Nanobody design against an ArsR-type helix-turn-helix protein

The target was an HTH arsR-type domain-containing protein from a Patescibacteria bacterium, and the sequence used may be just one domain of it. Its site combined a short acidic strand, a neighbouring loop and parts of two helices that mix hydrophobic and basic side chains.

Target sequence: MTIKYLEKIFKSLATRKRLEIIKLLTTQGGMSVSDIANRIKLSLKSTSKHLIVLRQAGFLDREQKQYDALYSLAADLSSHERYLLKLVSD

Starting nanobody: QVQLVESGGGLVQAGGSLRLSCAASGSILSSGANGWYRQAPGKQRELVATIYRDNFAFYADSVKGRFTISRDNAKNTVYLQMNSLKPEDTAVYYCRHAERRSGRVLAYWGQGTQVTVSS

Backbone model:
């Protein structure tokens, strides 16, 4: 594991709203962008930007359902990602 | 073609316990995200628990401290031990396996097992 990888991971989690999204998804399973936005009290645009950051860091998966996209915790998480998610969800 | 079969559901009094099993037709439960969801009548399906490699597990707030998810890779089976059951736990419980394959997320579901908790 590299320092560059760690930087990417920590930066992806270094926003209160992204930590709220992570905590929400550890207990709720897959959610649409609109449902997440309502729960964290942000616009659809801002919520979507946060979700993209978390997905690109490897924390989330995106499933396209006909007219909705659902985000959930990634099906395959590294050991470090699992540990960090546990810290946030506890 | 992966098949997941749930068993262990039934009728139980409040405060009781049940253990659900999810058997897989192949050796898939050692990786990916393996978990339990439930759906009560008229409600959306909700997460109960998910287990990853090295026995990392996440639980819905409503079941933390009462339910325990576990895995036996030799038997290709995931378990849900449900203790201190409440009428609110009444639902059809579904086993789910999710993995990434060729850059895609593939999700597999069982047919469900009914759990009914009477007061």
């Amino acid at each position: 594991m590299t320092i560059k990888y760690l930087e990417k991971i920590f930066k992806s989690l270094a926003t209160r709203k992204r930590l709220e999204i992570i905590k929400l998804l550890t207990t709720q399973g897959g959610m649409s962008v609109s449902d997440i936005a309502n729960r964290i009290k942000l616009s659809l645009k801002s919520t979507s930007k946060h979700l993209i950051v978390l997905r690109q860091a490897g924390f989330l998966d995106r499933e396209q359902k006909q007219y909705d996209a659902l985000y959930s915790l990634a099906a395959d998480l590294s050991s470090h990602e699992r540990y960090l998610l546990k810290l946030v969800s506890d | 073609q992966v098949q997941l079969v749930e068993s262990g559901g039934g009728l139980v009094q409040a405060g009781g316990s049940l253990r659900l099993s999810c058997a897989a037709s192949g050796s898939i439960l050692s990786s990916g995200a393996n978990g339990w969801y439930r759906q009560a009548p008229g409600k959306q399906r909700e997460l109960v628990a998910t287990i990853y490699r090295d026995n990392f597990a996440f639980y819905a707030d409503s079941v933390k401290g009462r339910f325990t998810i576990s895995r036996d890779n030799a038997k290709n089976t995931v378990y849900l031990q449900m203790n201190s059951l409440k009428p609110e736990d009444t639902a059809v419980y579904y086993c789910r396996h999710a993995e990434r394959r060729s850059g895609r997320v593939l999700a597999y579901w069982g047919q469900g097992t009914q759990v009914t908790v009477s007061s």

Residues are numbered sequentially along each chain, without an antibody numbering scheme. All structures and binding effects here were computed, and experiments would be needed to confirm them.

In the starting model, the nanobody's CDR1 and CDR2 met the target loop at A74 to L77, and CDR2 also reached the helix carrying target R82, L85 and K86. CDR3 faced the acidic D61 and E63, while framework residue L47 lay against target T27 and Q28. Each round was compared with the working design, meaning the best one up to that point. Replacements always refer to the nanobody.

Round 1. A57->E in CDR2 was predicted to weaken binding severely. The backbone of A57 had formed a hydrogen bond with target K86, so a glutamate might have seemed a natural partner for that lysine. However, the variant could not be placed on the target with confidence. The position may have little tolerance for a larger, charged side chain, but there were no reliable contacts to check this against. The starting sequence remained the working design.

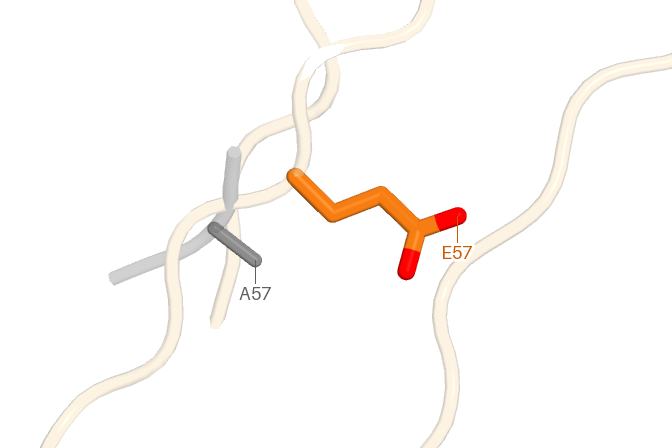
A57->E, with no target residue near enough to draw; close-ups show the old side chain in gray, the new one in orange and target residues in blue. The close-ups each come from a single predicted structure, whose polar contacts are dashed; the text counts only contacts that most of the models share.

Round 2. With V105->L + A107->V in CDR3, predicted affinity was higher. L105 rested against target D61 as the valine had, and V107, like the alanine, only grazed E63. Elsewhere, the backbone of nanobody R100 gained a hydrogen bond to target D76. Slightly larger aliphatic side chains may have fitted the strand better, although the contacts changed little and neither replacement could be credited separately. Both were carried forward.

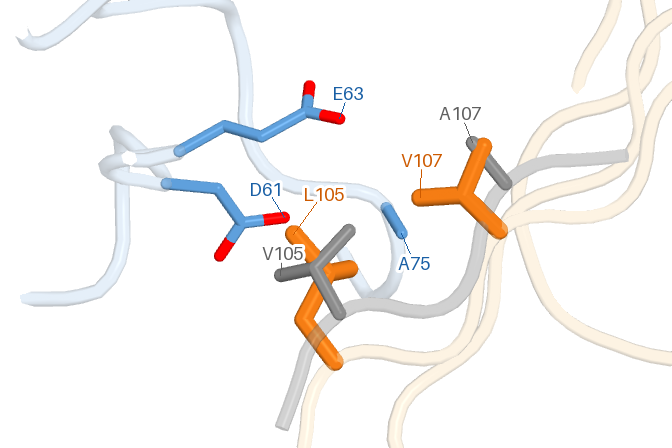
V105->L + A107->V with target D61, E63 and A75.

Round 3. Y52->W in CDR2 scored above the working design. The tyrosine had hydrogen bonded to the backbone of target A74 and packed against A75, L77 and R82. Tryptophan bonded to the backbone at both A74 and A75, and its ring lay against L73 and L77. An indole offers a broad nonpolar face along with a hydrogen bond donor, which plausibly suited a loop with exposed backbone flanked by leucines. The gain came despite the loss of the bond between nanobody R100 and target D76. W52 joined the working design, in which L105 and V107 now both packed against target E63.

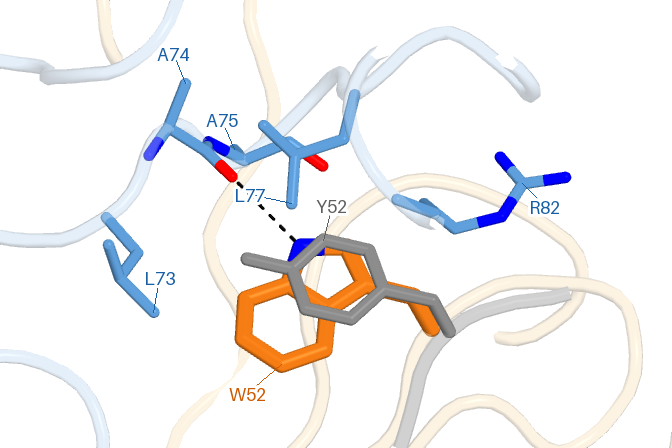
Y52->W with target L73, A74, A75, L77 and R82.

Round 4. A33->L + L105->T, in CDR1 and CDR3 respectively, gave a much lower predicted affinity. L33 still touched target A75, but the backbone-to-backbone hydrogen bond that alanine had made there was gone. T105 gained a hydrogen bond to target D61 while losing the leucine's contact with E63, and nanobody F58 came away from target L73. A bulky residue at 33 may have held the backbones apart, though either replacement could have contributed. Neither was kept.

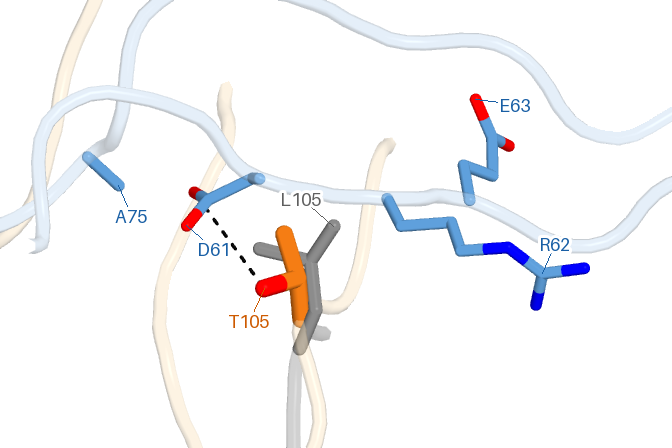
L105->T with target D61, R62, E63 and A75.

Round 5. D54->F + F58->A in CDR2 scored far below the working design. F54 could lie against target R82 but could not reproduce the aspartate's salt bridge. F58 had covered target T26, L73, L85, K86 and S89, whereas alanine only brushed T26. Nanobody W52 also lost its bond to the A75 backbone, and nanobody R100 ended up near the like-charged target R55. Losing a charge pair and a large nonpolar side chain together probably explained the drop, in unknown proportions. The pair was discarded.

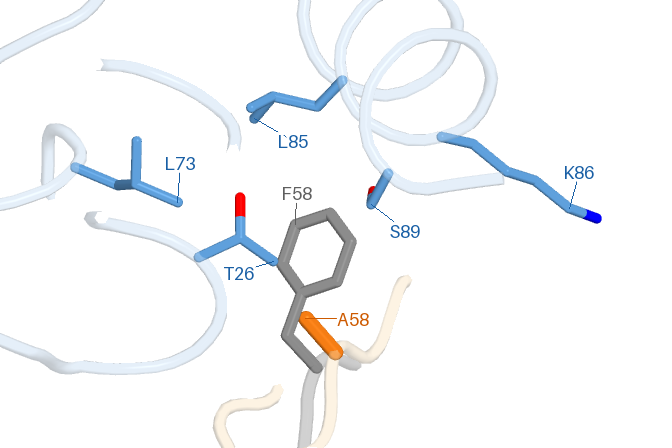
F58->A with target T26, L73, L85, K86 and S89.

Round 6. A33->S left predicted affinity essentially unchanged. Serine preserved both the backbone hydrogen bond and the packing with target A75. This fitted the idea that a small side chain lets the two backbones meet, with no evident benefit from the added hydroxyl. The working design kept alanine.

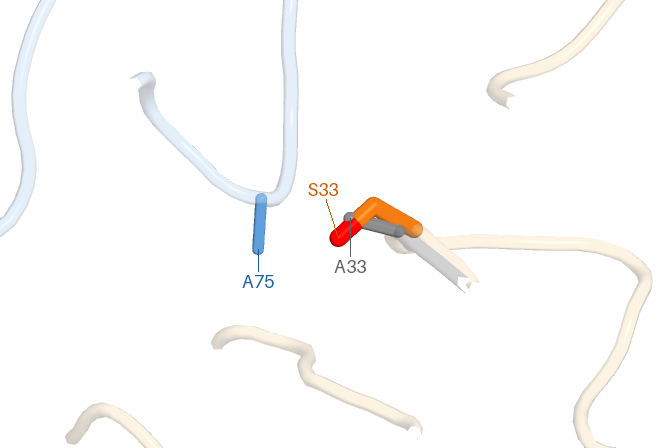
A33->S with target A75.

Round 7. W52->Y + F56->Y in CDR2 was predicted to weaken binding. Back as tyrosine, residue 52 gave up the packing on target L73 and the hydrogen bond to A75. Y56 lay against target R82 and Y83, where phenylalanine had touched R82 and K86. Backbone bonds from nanobody A57 to target K86 and from R100 to D76 returned, but the salt bridge between nanobody R96 and target E63 disappeared. Undoing round 3 could have been enough to account for the result, so the effect of Y56 stayed uncertain. Both replacements were dropped.

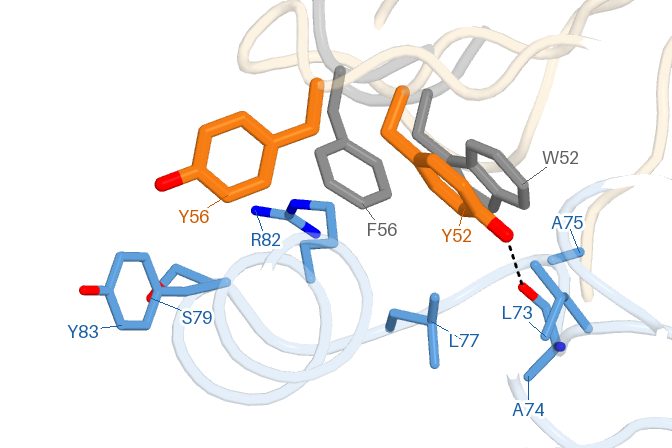
W52->Y + F56->Y with target L73, A74, A75, L77, S79, R82 and Y83.

Round 8. For F56->V + L105->W, predicted affinity was far lower. No dependable model of the complex emerged, so the new contacts were unknown. Valine may have been too short to replace the ring lying on target R82 and K86, or tryptophan too large for the leucine's place over D61 and E63. The round could not distinguish these possibilities, and the working design stood.

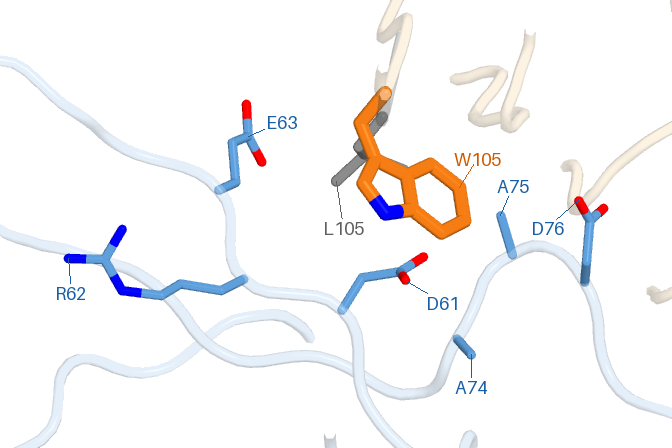
L105->W laid onto the earlier design's pose, with target D61, R62, E63, A74, A75 and D76.

Round 9. R100->Y in CDR3 scored below the working design. Arginine had made a salt bridge with target D61. Tyrosine still reached that aspartate, hydrogen bonding to it and packing against it, but carried no charge. Since this was the only replacement, it suggested that a positive charge served this acidic spot better than a neutral donor. R100 was retained.

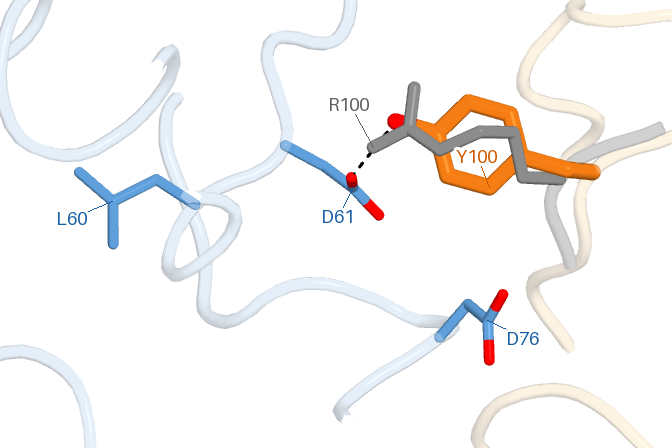
R100->Y with target L60, D61 and D76.

Round 10. Predicted affinity was lower with F58->Q + Y59->I in CDR2. Glutamine kept contact with target T26 and hydrogen bonded to the backbone of L25 and Q28, but left L73, L85, K86 and S89. Residue 59 had only marginal contact with target T26 and T27, before and after. Nanobody R53 and D54 gained backbone bonds to target R82 and K86 respectively, while R96 lost its salt bridge to E63. A polar residue at 58 may have been a poor match for the partly hydrophobic patch, although I59 could also have mattered. Neither was adopted.

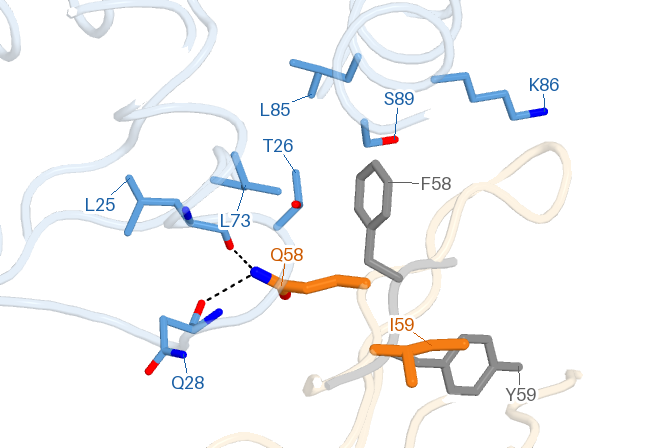
F58->Q + Y59->I with target L25, T26, Q28, L73, L85, K86 and S89.

Round 11. V107->R in CDR3 was predicted to weaken binding. The arginine packed on target E63, as valine had, and also formed a salt bridge with it. At the same time, nanobody R96 lost its own salt bridge to that glutamate. The new arginine therefore seemed to displace an existing partner while crowding positive charges together, and a regained bond from the R100 backbone to target D76 did not compensate. V107 stayed.

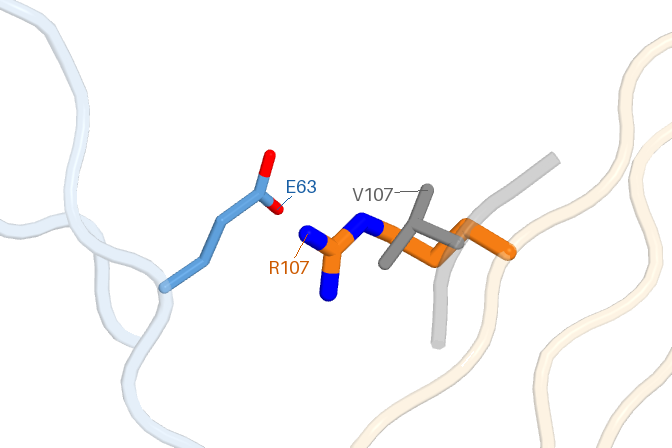
V107->R with target E63.

Round 12. S102->G in CDR3 scored about level with the working design. Neither residue made a lasting contact with the target, so removing the side chain probably had little to disturb. Serine was left in place.

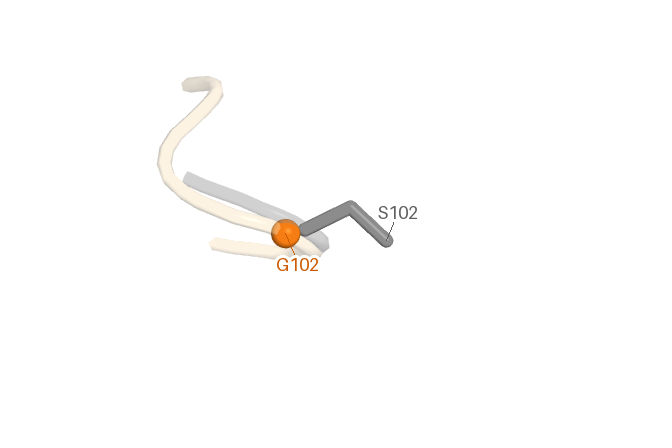
S102->G, with no target residue near enough to draw.

Round 13. F58->L made no clear difference to predicted affinity. Leucine packed only on target T26, giving up the ring's contacts with L73, L85, K86 and S89, while nanobody F56 picked up L85. That neighbouring contact may have partly compensated. The result suggested that position 58 did not require an aromatic ring, and that a medium-sized hydrophobic residue could serve. With no gain, the working design kept F58.

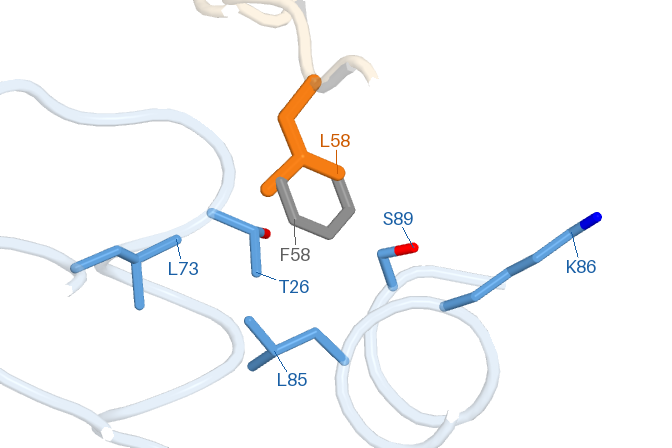
F58->L with target T26, L73, L85, K86 and S89.

Round 14. G32->R + A33->L in CDR1 was predicted to weaken binding greatly. Glycine had scarcely reached target A75 and D76, whereas arginine packed against both and made a salt bridge with D76. Yet L33 again lacked the backbone hydrogen bond to A75. The same loss had accompanied the large drop in round 4, which made leucine the likelier cause, although it was never tested alone. Both replacements were rejected.

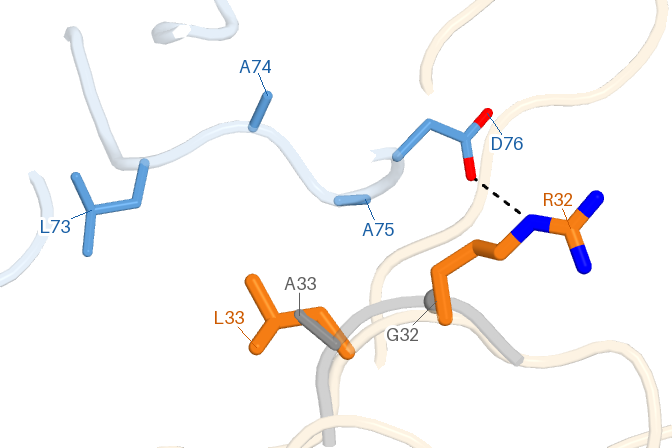
G32->R + A33->L with target L73, A74, A75 and D76.

Round 15. F56->K in CDR2 scored far below the working design. Phenylalanine had rested against target R82 and K86, and the lysine variant yielded no trustworthy binding orientation. Removing the ring and putting a positive charge beside those basic residues was a plausible cause. The result also showed that a change at 56 alone could produce the kind of drop seen in round 8. F56 was kept.

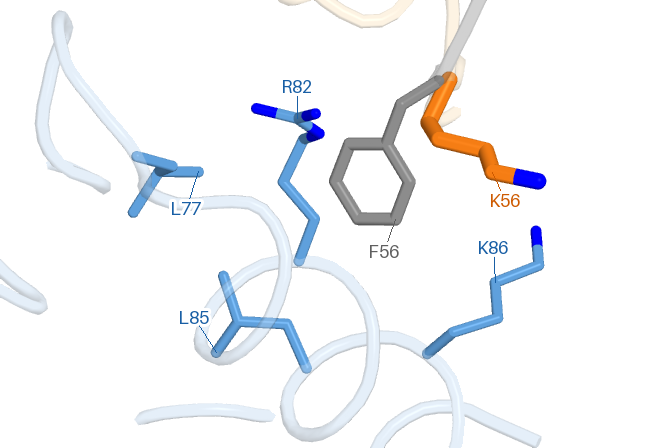
F56->K laid onto the earlier design's pose, with target L77, R82, L85 and K86.

Round 16. F58->L + R100->Y gave a lower predicted affinity. L58 again packed only on target T26. Y100 hydrogen bonded to target D61 and lay against D61 and D76, without the arginine's salt bridge. Because L58 alone had been neutral and Y100 alone unfavorable, the lost charge was the more likely explanation. The working design was unchanged.

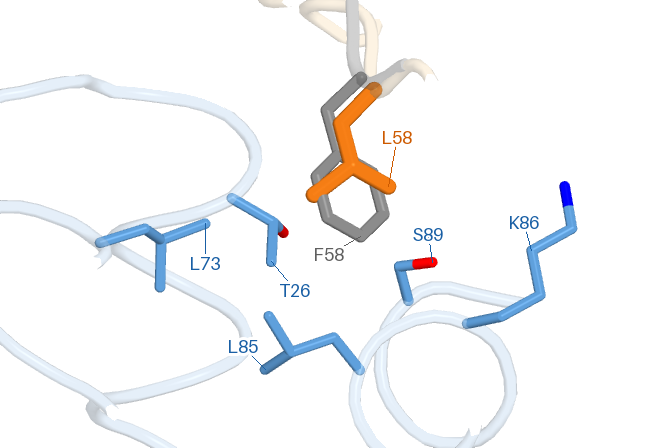
F58->L with target T26, L73, L85, K86 and S89.

The best design overall was the one reached in round 3, carrying Y52->W + V105->L + A107->V. Its predicted affinity was much higher than that of the starting nanobody, and its interface was modelled with confidence.

Final nanobody: QVQLVESGGGLVQAGGSLRLSCAASGSILSSGANGWYRQAPGKQRELVATIWRDNFAFYADSVKGRFTISRDNAKNTVYLQMNSLKPEDTAVYYCRHAERRSGRLLVYWGQGTQVTVSS

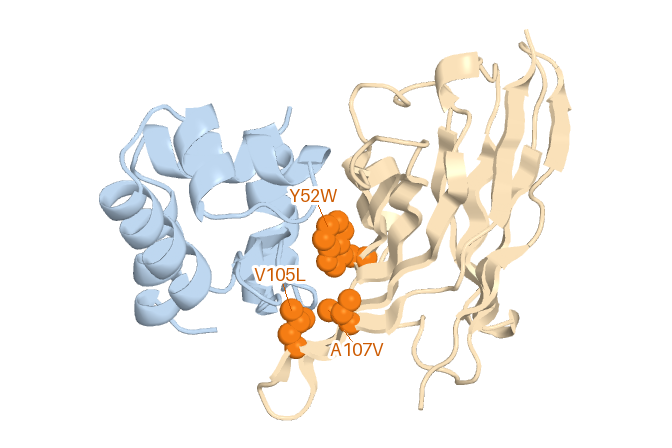
The whole final complex, with the target in pale blue, the nanobody in pale orange and the side chains that differ from the start as orange spheres.

For the target loop from L73 to L77, the predictions favored tryptophan at nanobody position 52, combining leucine packing with backbone hydrogen bonds, and a small alanine or serine at 33 next to A75. Along the basic helix, the best model had D54 paired with target R82 and an aromatic F56 against R82 and K86. Position 58, over target T26, accepted either phenylalanine or leucine. On the acidic strand, the predictions favored R100 paired with D61 and R96 paired with E63, with the aliphatic L105 and V107 alongside.

The predictions argued against glutamate at 57, lysine at 56, tyrosine in place of R100 and a competing arginine at 107. Leucine at 33 and alanine or glutamine at 58 also looked unfavorable, though they were only tried in combinations. A new salt bridge or hydrogen bond generally did not improve predicted binding when it came at the cost of an established one.